# Mutating a nanobody against ClpS

The target was the bacterial ATP-dependent Clp protease adapter protein ClpS.

Target sequence: MAAETLTLPKKKTDTRPKDDVKKQPPYHVILLNDDDHTFDYVIHMMQTLFGYPREKGYQIALEVHTKGRAIVLTTTKEHAELKRDQIHAFGPDPLLPRSKGSMSAVIEPAE

Starting nanobody, numbered sequentially rather than by an antibody scheme: QVQLQESGGGLVQPGGSLRLSCAASGTITSRSALGWYRQAPGKERELVASIDSRDFTLYAESVEGRFTISRDNVKNTLYLQMNSLKPEDTAMYYCRDFDRDSWGQGTQVTVSS

The two are predicted to dock like this:
Amino acid sequence: MAAETLTLPKKKTDTRPKDDVKKQPPYHVILLNDDDHTFDYVIHMMQTLFGYPREKGYQIALEVHTKGRAIVLTTTKEHAELKRDQIHAFGPDPLLPRSKGSMSAVIEPAE
Amino acid sequence: QVQLQESGGGLVQPGGSLRLSCAASGTITSRSALGWYRQAPGKERELVASIDSRDFTLYAESVEGRFTISRDNVKNTLYLQMNSLKPEDTAMYYCRDFDRDSWGQGTQVTVSS
């Protein structure tokens, strides 16, 4: 539908803007459930990495718990990679002795 | 358009310090999101530290309290001050510009007694 290309649009009949940025769709950052992190961990991580208020962090924690996954952000591919990598760097839950590392996240194209 | 060049790596003893630099060729804005990654042999590349356009910093848990990311917008240079180095910090270190999808070529850090 809305297709983007690197090259300039042809004449004025080309109704679609084209540049390198528009060749990439937005990406979802998706937080995946695990049993080694508390709701408080997720709420804190959402505030720290995304600036989300407690209520939104709780809603995300609940969705991850009940549905196994939640979309936490939709952004450019490169920023989605940064956020996924920040989640992977956040560390274990200090409240759970069994927690050995970070939660998992993936990115997917939003189309 | 933007080329990134790391420097400052080398061999250092455990407990020592190094300061990595990442110089940008061309114009880089103070609004770029930037980061340092590392890759040890046989391991996946991992984020070590990041800094956003408002100077919000985030560190991997494994380096927090020991490493400091900063930037100098006048010199278009990103830094990583690494203190209290450990053998597990041994890796190739790369800088990345997330707004221009750019990577440096890497600088080796080796921590060994």

Every structure, and every gain, loss or tie, was computed rather than measured.

## Step 1: D52I

D52I made the nanobody far less likely to bind, by the model. D52, in CDR2, had no persistent contact with ClpS, yet with isoleucine there the complex could not be modelled reliably. The contacts did not explain this, though the aspartate may have supported its own loop.

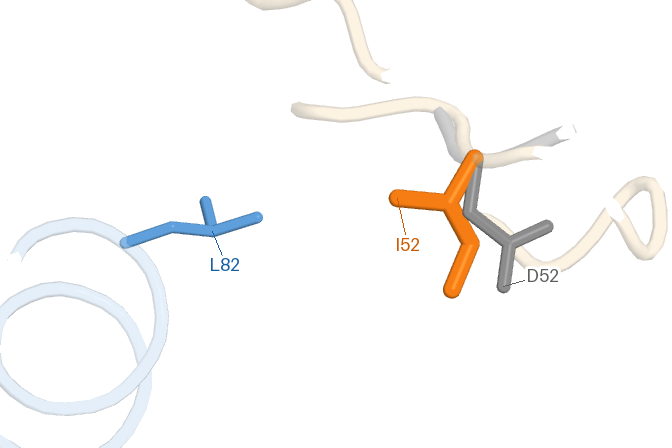
D52I overlaid on the earlier pose near target L82, with the old side chain gray, the new one orange and target residues blue. Only one of the repeated predictions is pictured each time, with dashes for its possible hydrogen bonds; some don't hold up in repeat predictions, and the text doesn't count them.

## Step 2: D101N

D101N ranked worse than the incumbent, still the starting design. In CDR3, D101 lay against the target's E78, putting two negative charges close together. Asparagine removed that charge at almost the same size, which looked sensible chemically, but no dependable pose emerged to show a benefit.

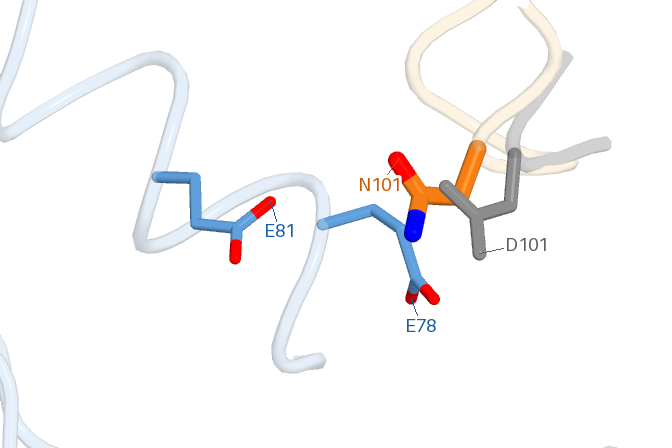
D101N on the earlier pose, with target E78 and E81.

## Step 3: S50G

The S50G mutant was expected to be a much weaker binder. S50, in CDR2, had hydrogen-bonded to the target's Q86, and the mutant's placement was uncertain. Glycine has no hydroxyl and loosens the backbone, and either change could have been costly.

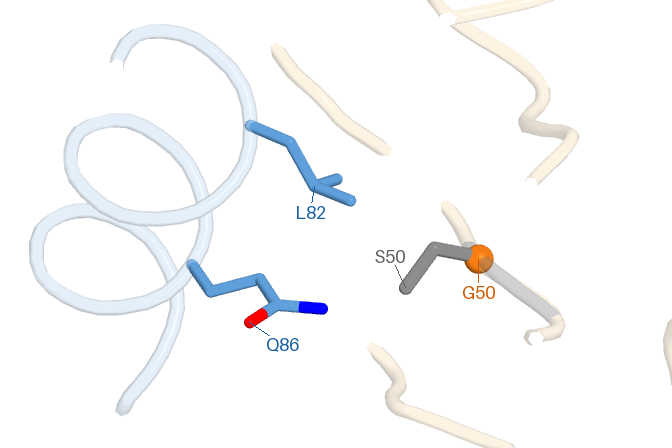
S50G on the earlier pose, with target L82 and Q86.

## Step 4: F98G

With F98G, the ranking fell steeply. The ring of F98, in CDR3, had rested on L82, a hydrophobic residue on a target helix. Removing the side chain presumably uncovered that leucine, and the model no longer found a convincing arrangement.

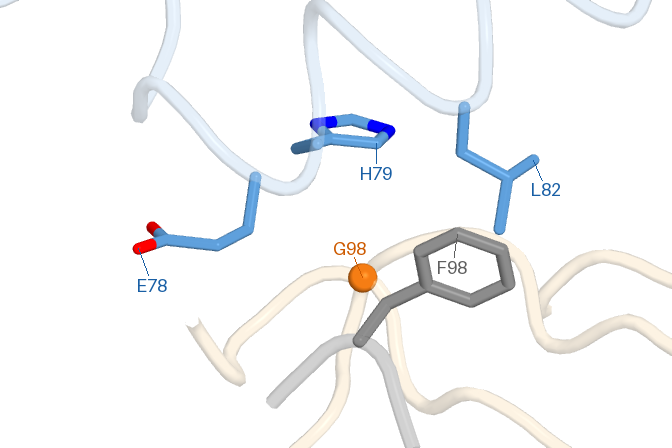
F98G with target E78, H79 and L82.

## Step 5: R96N

R96N lowered the modelled likelihood of binding. R96, in CDR3, had formed the interface's only salt bridge, to the target's E81. Asparagine is neutral and much shorter, so it could hardly replace that pairing, and the docking became doubtful.

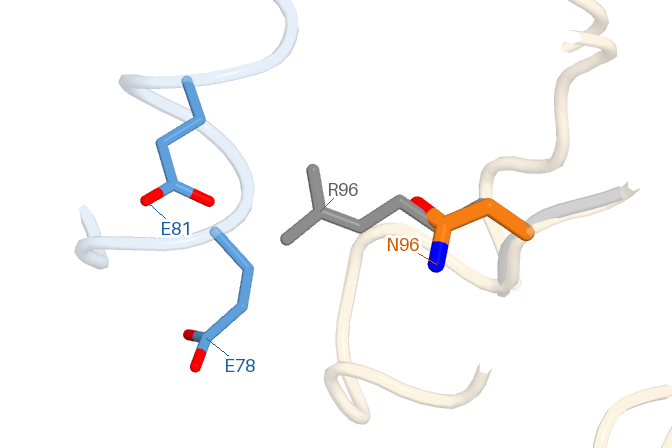
R96N on the earlier pose, with target E78 and E81.

## Step 6: F98A

F98A ranked far below the incumbent. Alanine makes a backbone less flexible than glycine does, yet it too gave no trustworthy complex. That pointed to the missing ring against target L82, rather than flexibility alone, as the likely cause of both losses.

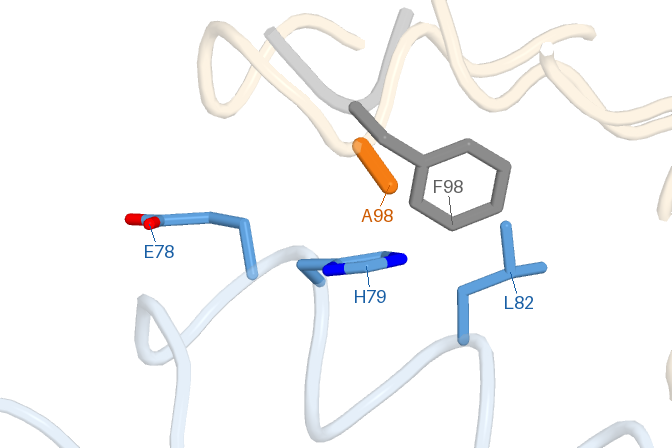
F98A with target E78, H79 and L82.

## Step 7: D101F

A much weaker binder was predicted for D101F. Like asparagine, phenylalanine removed the negative charge beside target E78, but it also brought a large nonpolar ring to a charged spot. The pose was unreliable, so a poor fit for that bulk remained an inference.

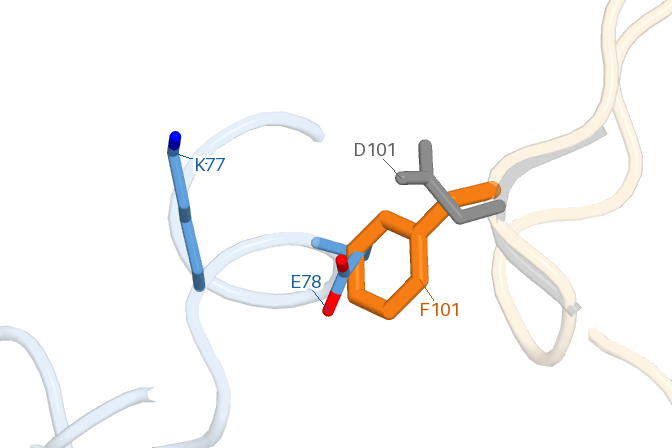
D101F on the earlier pose, with target K77 and E78.

## Step 8: R96W

By the model, R96W left binding far less likely. Tryptophan offered bulk but no positive charge for the target's E81, and the nanobody could not be placed with assurance. Since neither a small polar residue nor a large aromatic one had served, the salt bridge probably mattered.

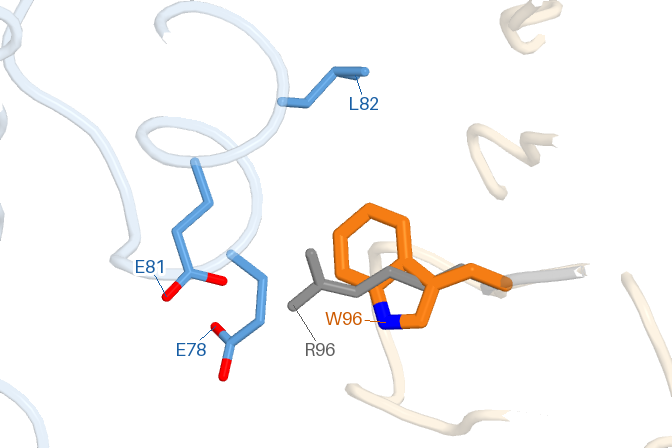
R96W on the earlier pose, with target E78, E81 and L82.

## Step 9: S32N

S32N ranked better and became the incumbent. Neither serine nor asparagine at this CDR1 position touched ClpS consistently, so the contacts offered no explanation. An indirect effect on loop shape was possible. The mutation was carried forward.

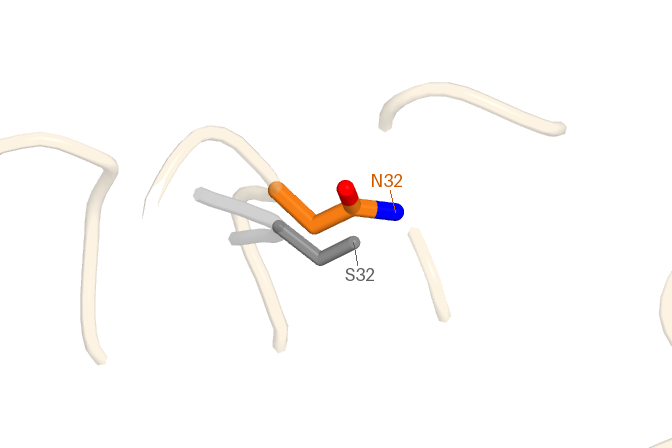
S32N, with no target residue close enough to draw.

## Step 10: D52I

Repeated on the S32N background, D52I again ranked far worse. As before, a residue with no steady target contact was replaced and the pose lost definition. The repeat strengthened the suspicion that the nanobody itself needed aspartate here, or tolerated a branched hydrophobic residue poorly.

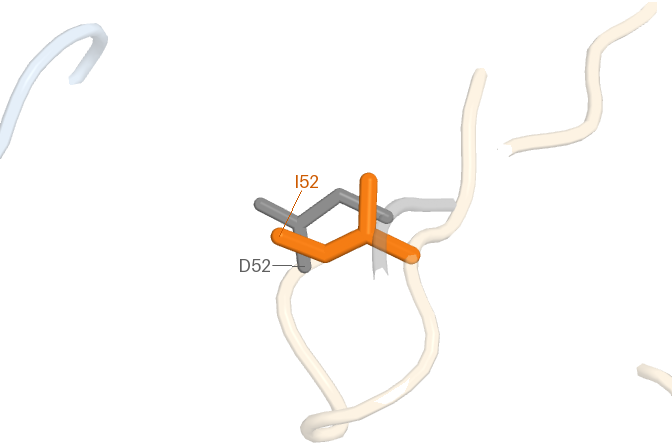
D52I on the earlier pose, with no target residue near enough to show.

## Step 11: R96N

R96N, now alongside S32N, was expected to bind much more weakly than the incumbent. The arginine had still been paired with target E81, and without it there was again no credible complex. Whatever S32N contributed did not make up for this mutation.

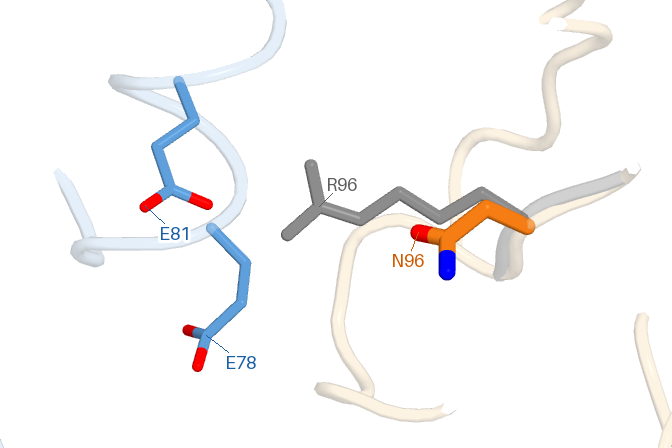
R96N on the earlier pose, with target E78 and E81.

## Step 12: D99Q

D99Q made binding less likely in the model. D99, in CDR3, had hydrogen-bonded to the target's H79. Glutamine, neutral and one carbon longer, lost that bond and only grazed target E78, apparently a poor exchange.

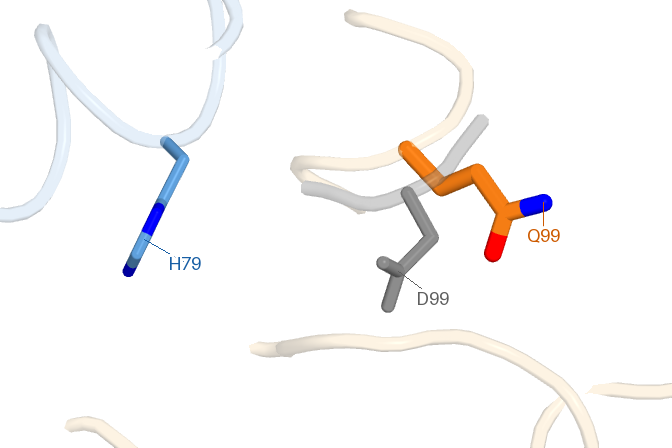
D99Q with target H79.

## Step 13: D99N

The ranking dropped sharply with D99N. Asparagine kept the length of aspartate, yet no secure pose was found. With both amides faring badly, the carboxylate itself seemed to suit target H79, perhaps as a better hydrogen-bond acceptor. Why asparagine cost more than glutamine was unclear.

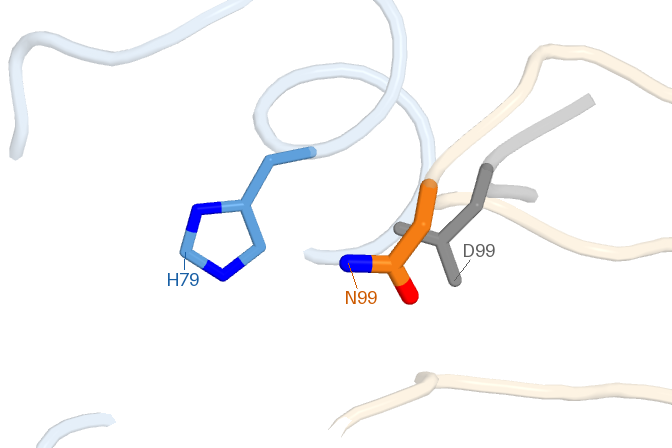
D99N with target H79.

## Step 14: L58F

L58F was expected to be a much stronger binder and took over as the incumbent, with S32N retained. In CDR2, L58 had packed against the target's L49 and Q86. Phenylalanine kept both contacts and also reached target A89 and F90. The broader ring probably filled this largely hydrophobic patch more completely.

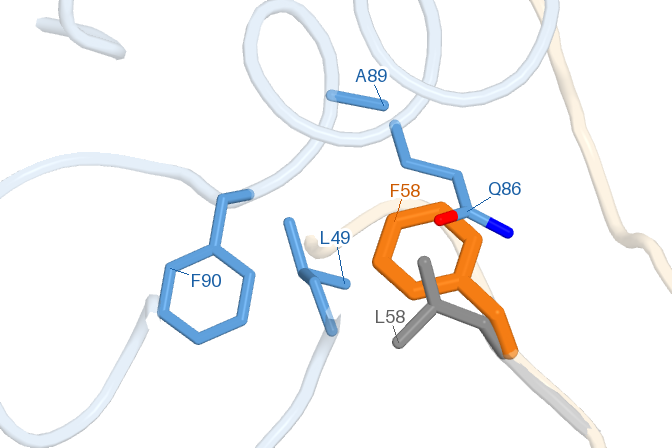
L58F, with the old binder laid onto the new pose, beside target L49, Q86, A89 and F90.

## Step 15: S50Q

S50Q ranked far behind the S32N/L58F incumbent. Glutamine can form hydrogen bonds, but it is much longer than the serine that had bonded to target Q86, and the binding mode became unclear. Together with S50G, this suggested that the site favored a side chain both small and polar.

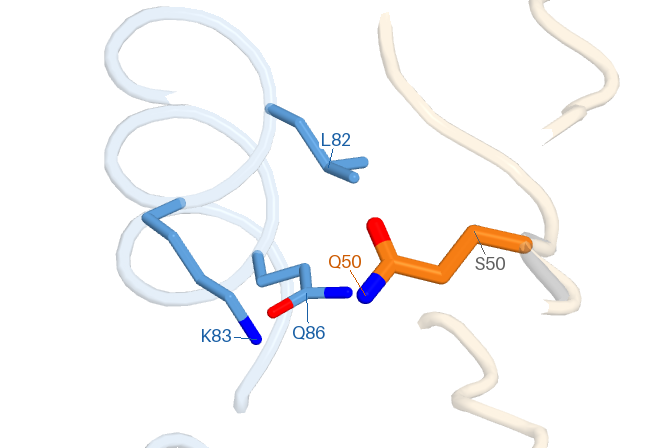
S50Q on the earlier pose, with target L82, K83 and Q86.

## Step 16: D101N

On the S32N/L58F background, D101N ranked about level with the incumbent and was not kept. N101 still lay against target E78, now without the like-charge pairing, although the pose shifted. Relieving that apparent repulsion thus brought no gain. The contrast with step 2 showed that a mutation's predicted cost could depend on the surrounding sequence.

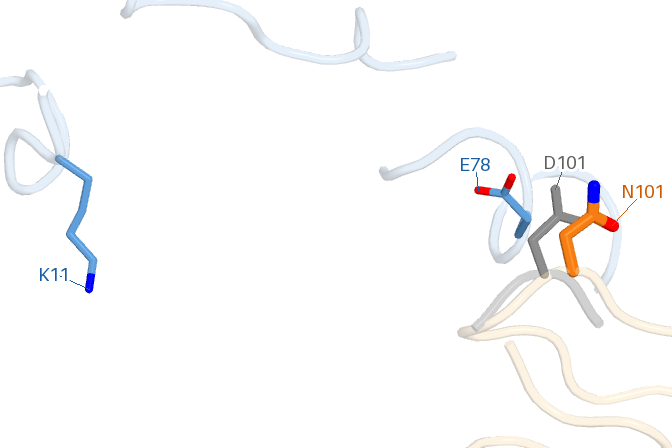
D101N with target K11 and E78.

## Step 17: F58Y

F58Y made the design far less likely to bind, according to the model. Tyrosine added only a hydroxyl to the ring that had contacted target L49, Q86, A89 and F90, but the complex was no longer well defined. There may have been too little room, or no polar partner, for that hydroxyl.

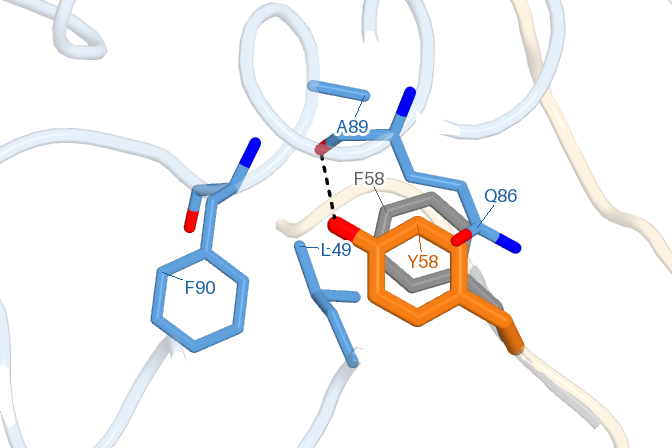
F58Y with target L49, Q86, A89 and F90.

## Step 18: F58T

A weaker binder was expected from F58T, and F58 stayed. Threonine still touched target L49 and made a hydrogen bond to Q86, but no longer reached A89 or F90. The new bond evidently did not repay the lost nonpolar packing.

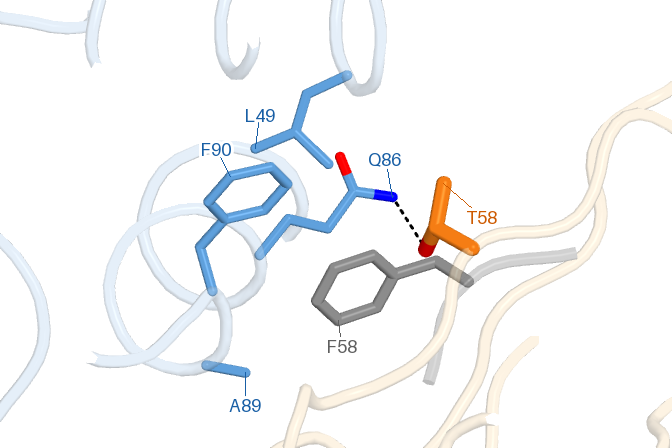
F58T with target L49, Q86, A89 and F90.

## What the predictions favor against ClpS

The best design was S32N/L58F, which ranked far better than the start and had a confidently modelled interface.

Final sequence: QVQLQESGGGLVQPGGSLRLSCAASGTITSRNALGWYRQAPGKERELVASIDSRDFTFYAESVEGRFTISRDNVKNTLYLQMNSLKPEDTAMYYCRDFDRDSWGQGTQVTVSS

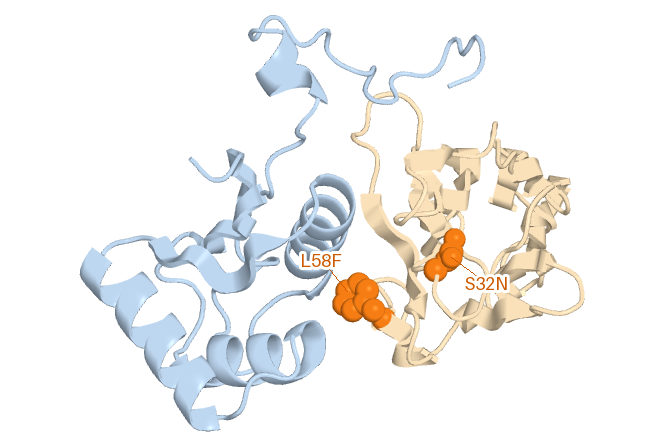
The final complex, with ClpS pale blue, the nanobody pale orange and the side chains that differ from the start as orange spheres.

The predictions favored nonpolar rings at two nanobody positions: F58 against the target's L49, Q86, A89 and F90, and F98 against its L82. Around these they favored closely matched polar partners, with small S50 bonding to target Q86, positive R96 pairing with E81, and the D99 carboxylate meeting H79. N32 and D52 were preferred to the alternatives tried, despite making no steady contact.

Other contacts were present in both the starting and final designs but were never tested. The nanobody's Y37 hydrogen-bonded to target D85, its L47 lay against D85 and Q86, and its F56 touched T48. Its E61 made a backbone hydrogen bond to target A89 and packed against G91 and P92.

The changes to avoid, by the model, were stripping the ring from 58 or 98, adding a hydroxyl to the ring at 58, shrinking or lengthening S50, neutralizing R96 or D99, and placing isoleucine at 52 or phenylalanine at 101. Removing the like charge beside target E78 was neutral at best, whereas fuller coverage of the hydrophobic patch gave the largest predicted gain.